Biochemist: The target is cell division protein ZapA from an unclassified Rhodococcus, possibly one domain of it: MTDTTPVPLKVIAVNPPSLDDVDENGRYMVTLKLSRQVTAAEYHGVPAIARGMRAYASTLEIARTTLETVAETTRDIASLLATVEARGRKEDEHAALVARREEEAEHARTVEEERLRKFAEGIKFD

The starting nanobody, numbered sequentially along its chain: QVQLQQSGGGLVQAGGSLRLSCAASGRTSSTSALGWFRQAPGKEREFVGGIRWRSGRITYADSVRGRFTISRDDAKATVYLQMNSLKPEDTAVYYCATPPPGLDIEDPEYFEIWGQGTQVTVSS

Predicted complex (target, then binder):
């Protein structure tokens, strides 16, 4: 059994809103606790799918909403998070592959430079 | 991605009726609601009414309550706006739209998925 898979990104709690944040139309920001900290890819991925949402640290913010609206859309919020997680994982895997290939190319260049340096040292003019 | 295709509309005399349709196509698994909005010349876009798909909850703006009715056909992924007792002040371009999850259906500030719009003109 391998347990290297990150904790799934899920909502684990709903924070009560501050009354100081209620706007003139009765709307406010709802903050939700997440199961873990978001990755950089997830941080960027949430607002890319839903402009009125931000994810940072272990928090998901939903602007200009109500607790009633959030309660009516919990499954859709969970589905959005799953989508963002899946897309972020793919992006991270691609970035890691690219970084590894660049690292390997740099190493290969260093090895070849040393080979050429030694070869050049061996060339004699008499 | 979700696409909303509107149909219906046109010219009608005051007191008349029209039915607008909004059909969703594409991948719609994140869509939980559909709202109707209208924009008259020189005015801001305003909420008309909307429906939450899962709960079936329907909300109407005060200006249309009792005259407009929202219904749906789940098999066709279509929402209808039946407009009765139409008044000249109902003249506008009508749009359907779907909110991102967690957002209030009445507040279009962050909505990104909109139908193409259809003109409704009510002559006196």
């Amino acid at each position: 059994m391998t347990d290297t898979t990150p904790v799934p990104l899920k909502v684990i709690a709903v924070n009560p809103p501050s009354l100081d944040d209620v706007d003139e139309n009765g709307r406010y920001m709802v903050t939700l606790k997440l199961s873990r900290q978001v990755t950089a890819a997830e941080y960027h991925g949430v607002p890319a799918i839903a402009r009125g949402m931000r994810a940072y640290a272990s928090t998901l913010e939903i602007a200009r909403t109500t607790l009633e609206t959030v309660a009516e859309t919990t499954r859709d919020i969970a589905s959005l998070l799953a989508t963002v997680e899946a897309r972020g994982r793919k992006e991270d895997e691609h970035a890691a592959l690219v970084a590894r290939r660049e690292e390997e190319a740099e190493h290969a260049r260093t090895v070849e430079e040393e080979r050429l340096r030694k070869f050049a040292e061996g060339i004699k003019f008499d | 991605q979700v696409q909303l295709q509107q149909s219906g509309g046109g010219l009608v005399q005051a007191g008349g009726s029209l039915r607008l349709s909004c059909a969703a196509s594409g991948r719609t698994s994140s869509t939980s609601a559909l709202g109707w909005f209208r924009q008259a010349p020189g005015k801001e876009r305003e909420f008309v009414g909307g429906i939450r798909w899962r709960s079936g909850r329907i909300t109407y703006a005060d200006s249309v309550r009792g005259r407009f009715t929202i219904s749906r056909d789940d098999a066709k992924a279509t929402v209808y706006l039946q407009m009765n007792s139409l008044k000249p002040e109902d003249t506008a371009v009508y749009y359907c739209a779907t909110p991102p999850p967690g957002l209030d259906i009445e507040d279009p500030e962050y909505f990104e998925i909109w139908g193409q719009g259809t003109q409704v003109t009510v002559s006196s």

Structural biologist: All structures and outcomes here come from computation, not from experiment.

Biochemist: What happens with the binder changes S32N, R52P and D107E?

Structural biologist: Ser32 in CDR1 hydrogen-bonds to target Asp76. Arg52 in CDR2 and Asp107 in CDR3 form salt bridges with target Glu72 and Arg64. The mutant shows a large predicted loss and cannot be placed reliably. Proline cannot pair with Glu72 and may distort the loop, but the three effects are inseparable.

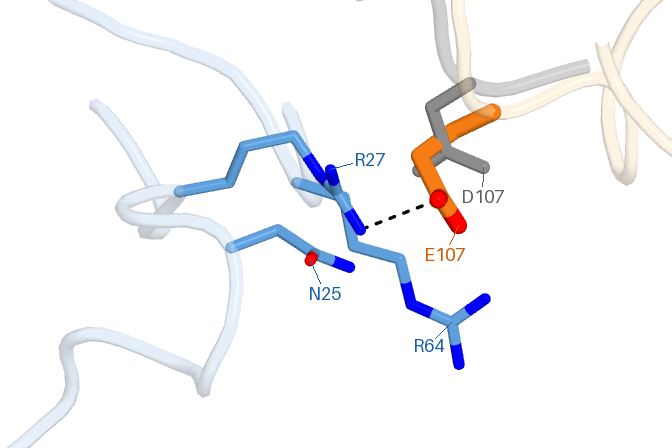
D107E near target Asn25, Arg27 and Arg64, with the old side chain gray, the new one orange and target residues blue. Only one of the repeated predictions is pictured each time, with dashes for its possible hydrogen bonds; only those that persist from model to model count as bonds in the text.

Biochemist: And P101F with Y110L?

Structural biologist: In CDR3, Pro101 rests on target Asp76, Ile77 and Leu80, and Tyr110 on target Arg51, Gly52 and Arg64. The pair is predicted to weaken binding greatly, leaving the pose uncertain. Phenylalanine may crowd the helix, while leucine lacks a flat face for the arginines.

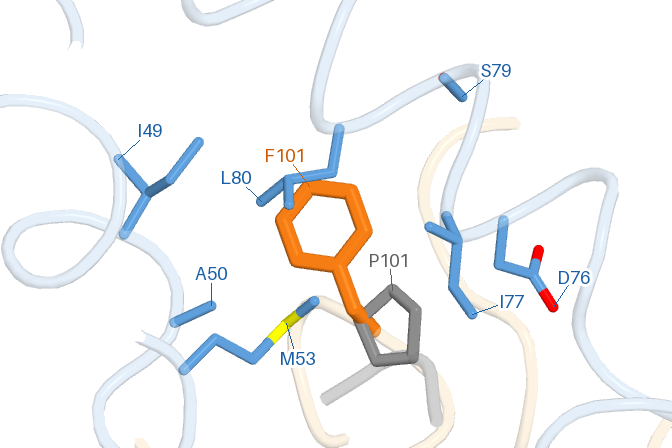
P101F beside target Asp76, Ile77 and Leu80.

Biochemist: What about S32T and E106G?

Structural biologist: Ser32 has its hydrogen bond to target Asp76, while Glu106 only grazes target Arg27. This mutant is inferior by the score, with no dependable pose. Threonine's extra methyl could disturb that bond, or glycine could loosen CDR3.

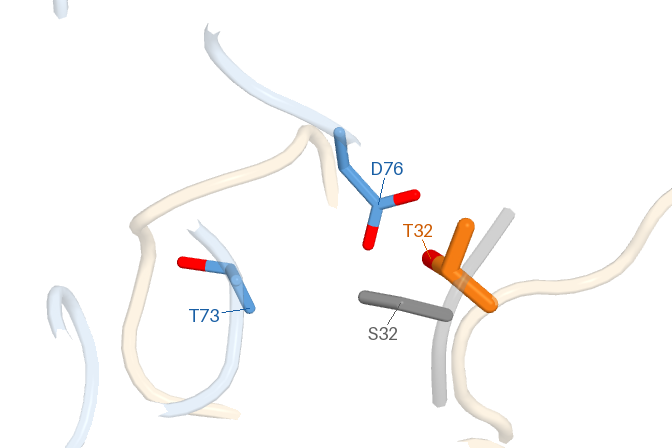
S32T near target Thr73 and Asp76.

Biochemist: How do R54D and G102P fare?

Structural biologist: Arg54 lies against target Arg75 despite their like charges, and the Gly102 backbone hydrogen-bonds to target Thr65 and Thr73. The predicted loss is large, and the binder's position is unresolved. Proline has no backbone NH to donate, which might outweigh any relief of repulsion from the aspartate.

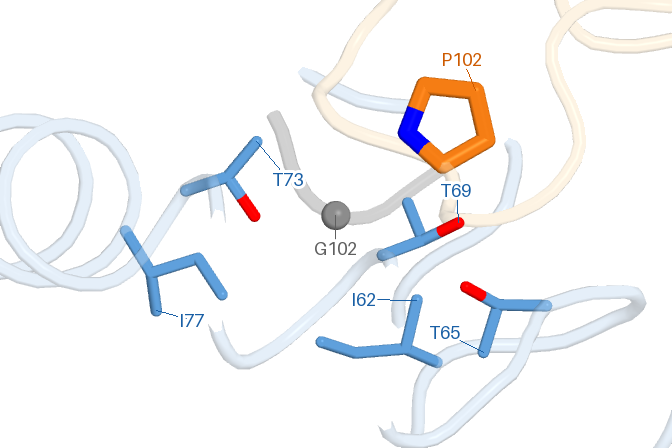
G102P laid onto the template's pose, near target Ile62, Thr65 and Thr73.

Biochemist: What do E109Y and F111Y do?

Structural biologist: Glu109 touches target Arg64 and bonds through its backbone to target Arg51, while Phe111 has no lasting contact. The changes are predicted to strengthen binding, so this becomes the template. Tyr109 keeps both interactions and Tyr111 brushes Arg51. Binder Arg52 now also meets target Thr73, and Tyr110 meets target Ala63, suggesting a closer fit.

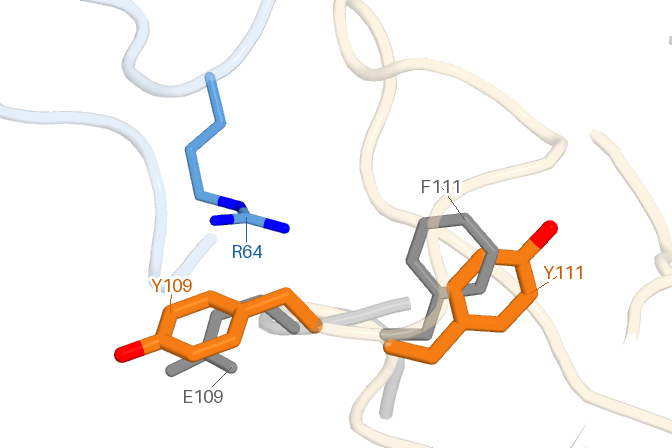
E109Y and F111Y with target Arg64.

Biochemist: Then P108E, Y109E, Y110F and E112Q together?

Structural biologist: Pro108 makes no regular contact. Tyr109 and Tyr110 lie against target Arg64 and Arg51, and Glu112 forms a salt bridge with the latter. The result is a predicted gain, and all four enter the template. The restored Glu109 now pairs with Arg64, Phe110 keeps the ring's contacts, and Gln112 gives up the salt bridge but still bonds to Arg51's backbone. Glu108 stays free. Binder Ser55 gains a hydrogen bond to target Glu72, while Asp107 leaves target Arg27. The new polar contacts may outweigh those lost, though no single change can be credited.

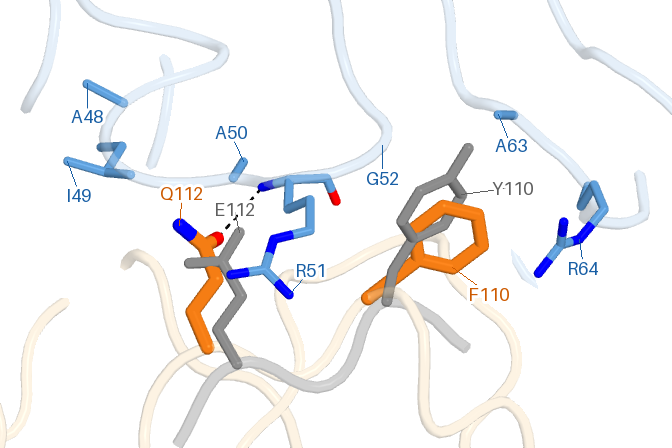
Y110F and E112Q around target Arg51, Gly52 and Arg64.

Biochemist: What comes of R54M and D104G?

Structural biologist: Arg54 sits against target Arg75, and Asp104 forms a salt bridge with target Arg27. Together they are predicted to weaken binding. Met54 hardly reaches target Arg75 or Asp76, and Gly104 only skims target Thr69. Binder Asp107 picks up Arg27, apparently without making up for the lost contacts.

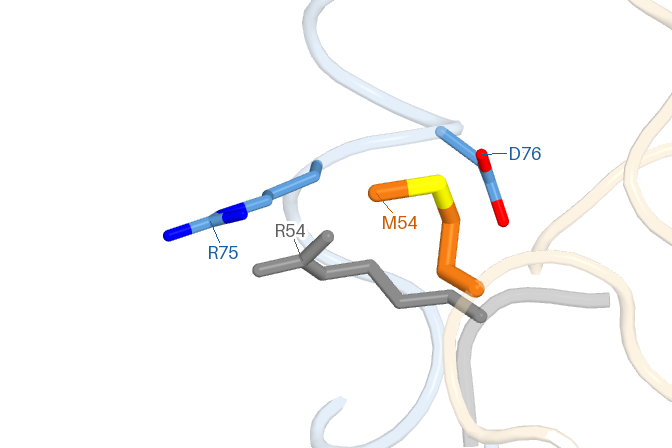
R54M near target Arg75 and Asp76.

Biochemist: And R52K with D107N?

Structural biologist: Arg52 pairs with target Glu72 and touches Thr73, while Asp107 pairs with target Arg64. The mutant is far inferior by the score and has no trustworthy pose. Lysine keeps the charge but lacks arginine's reach and forked tip, and asparagine is neutral, so both salt bridges may suffer.

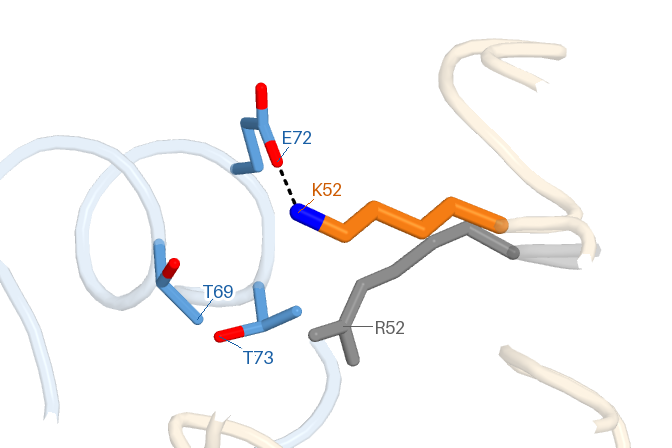
R52K beside target Thr69, Glu72 and Thr73.

Biochemist: How about R54Y, S55Y, P101L and D107K?

Structural biologist: Arg54 contacts target Arg75, Ser55 bonds to target Glu72, and Asp107 pairs with target Arg64. Pro101 nestles among target Met53, Asp76, Ile77 and Leu80. A large loss is predicted, with no convincing placement. Lysine would face a like charge in Arg64, and the added bulk elsewhere may not fit.

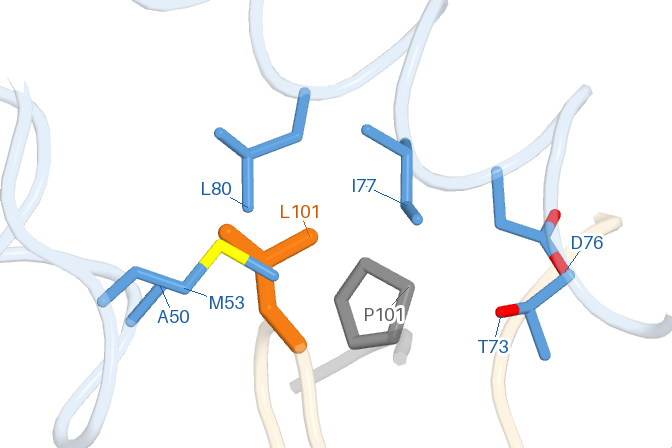
P101L superimposed on the template's pose, near target Met53, Ile77 and Leu80.

Biochemist: What follows from P100G, G102A and F110Y?

Structural biologist: Pro100 rests on target Ala50, Gly102 bonds to target Thr65 and Thr73, and Phe110 covers target residues 51, 52, 63 and 64. Binding is predicted to weaken. Gly100 nearly loses Ala50. Ala102 reaches target Ile62, Val70 and Ile77 but drops the Thr73 bond. Tyr110 hydrogen-bonds to Arg64 and leaves Arg51 and Ala63. Earlier templates accommodate that tyrosine, so I suspect a looser or displaced loop at positions 100 and 102.

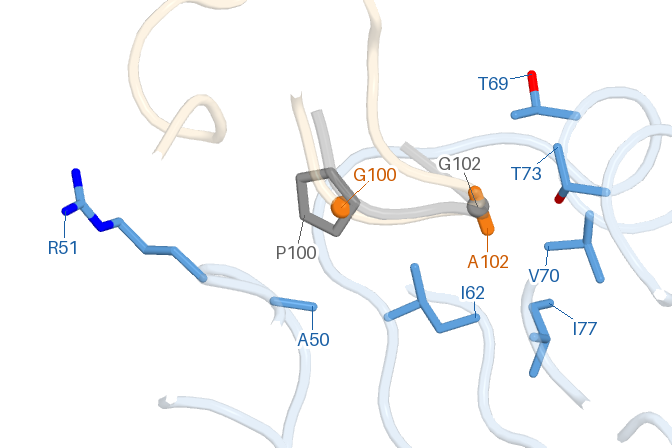
G102A and P100G near target Ala50, Ile62, Val70, Thr73 and Ile77.

Biochemist: And L34V with W53F?

Structural biologist: Neither Leu34 in CDR1 nor Trp53 in CDR2 touches the target consistently. This mutant is superior by the score and becomes the template. The smaller replacements make no steady contact either, but binder Arg57 now leans on target Glu72 and Leu103 on target Gly52. Any benefit is probably indirect, through how the loops settle.

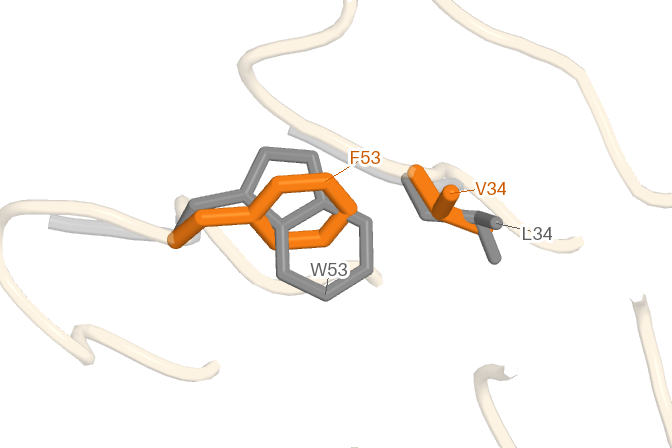
L34V and W53F, with no target residue close enough to draw.

Biochemist: What is the effect of G102N, L103F and D107Y?

Structural biologist: Gly102 bonds to target Thr65 and Thr73, Leu103 fits against target Gly52 and Ile62, and Asp107 pairs with target Arg64. They are predicted to weaken binding sharply, and the pose is undetermined. Larger side chains may overfill the site at 102 and 103, and tyrosine cannot form the salt bridge.

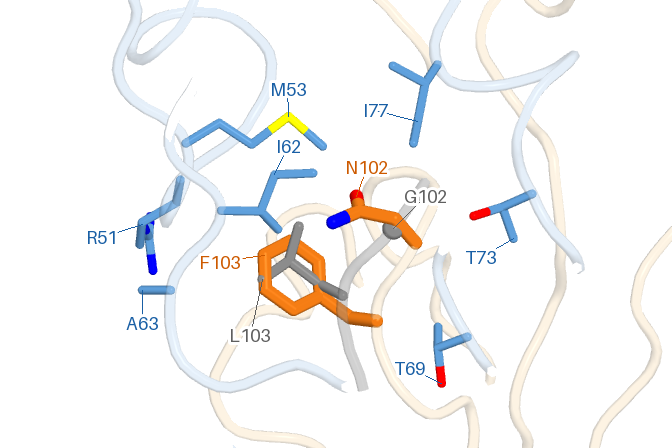
L103F and G102N among target Met53, Ile62, Thr73 and Ile77.

Biochemist: What about S55T and F110K?

Structural biologist: Ser55 hydrogen-bonds to target Glu72, and Phe110 lies on target Gly52, Ala63 and Arg64. The predicted loss is large, with no reliable model of the complex. Lysine replaces a ring with a positive charge near two target arginines, a plausible cause, though threonine may contribute.

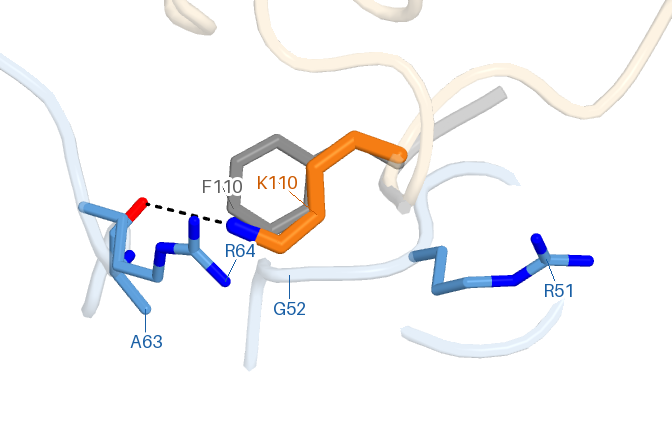
F110K near target Arg51, Gly52, Ala63 and Arg64.

Biochemist: How do T31I, R57S and P99L turn out?

Structural biologist: Arg57 forms a salt bridge with target Glu72, while Thr31 and Pro99 have no persistent contacts. There is a predicted gain, and the template takes all three. Ser57 hydrogen-bonds to Glu72, and Ile31 and Leu99 stay clear of the target. Binder Ser32 regains its bond to target Asp76. Gln112 shifts its hydrogen bond from the backbone of target Ala48 to that of Ile49, and touches Ala50. With binder Arg52 already pairing with Glu72, a second arginine may be unnecessary.

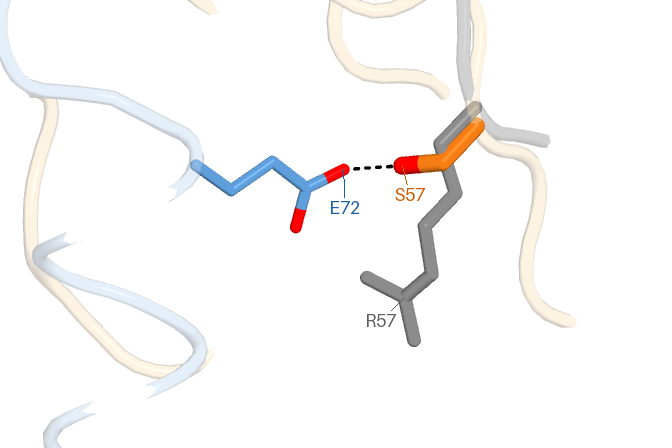
R57S beside target Glu72.

Biochemist: And E109D with Q112D?

Structural biologist: Glu109 pairs with target Arg64 and bonds to Arg51, while Gln112 bonds to the backbone of target Ile49 and Arg51. Predicted binding is essentially unchanged, so the template stays. Asp109 keeps both interactions, whereas Asp112 makes only glancing contact. The contacts don't explain why that costs so little.

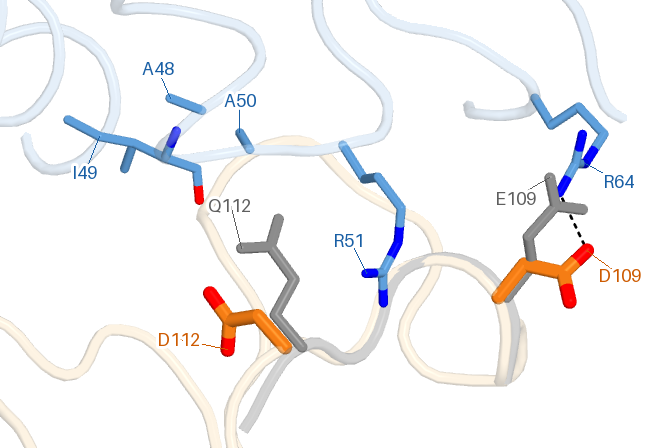
Q112D and E109D near target Ile49, Arg51 and Arg64.

Biochemist: Which design is best overall?

Structural biologist: The current template, which is far superior to the start by the score and has a confidently modelled interface. It carries T31I, L34V, W53F, R57S, P99L, P108E, Y110F, F111Y and E112Q.

Its sequence: QVQLQQSGGGLVQAGGSLRLSCAASGRTSSISAVGWFRQAPGKEREFVGGIRFRSGSITYADSVRGRFTISRDDAKATVYLQMNSLKPEDTAVYYCATLPPGLDIEDEEFYQIWGQGTQVTVSS

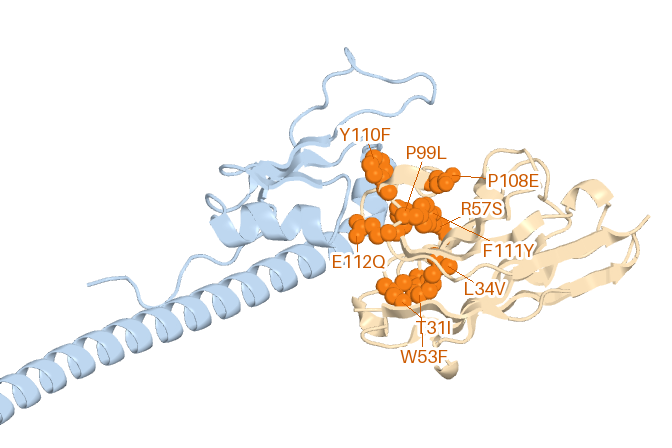
The final complex, with the target pale blue, the binder pale orange and side chains that differ from the start as orange spheres.

Biochemist: So what does this target want from a binder?

Structural biologist: The predictions favor a compact CDR3 tip: Pro100 on target Ala50, Pro101 on target Ile77 and Leu80, Gly102 bonding to target Thr65 and Thr73, and Leu103 against target Ile62. They favor acids at binder 104 and 107 for target Arg27 and Arg64, and an aromatic ring at 110 between target Arg51 and Arg64. Positions 109 and 112 are more tolerant.

Along the target helix, they favor binder Arg52 and serines at 55 and 57 around Glu72, with binder Ser32 and Arg54 at Asp76. Since the changes come in groups, the warnings are inferences: avoid added bulk at 101 to 103, positive charge at 107 or 110, and losing the salt bridges made by 52, 104 and 107.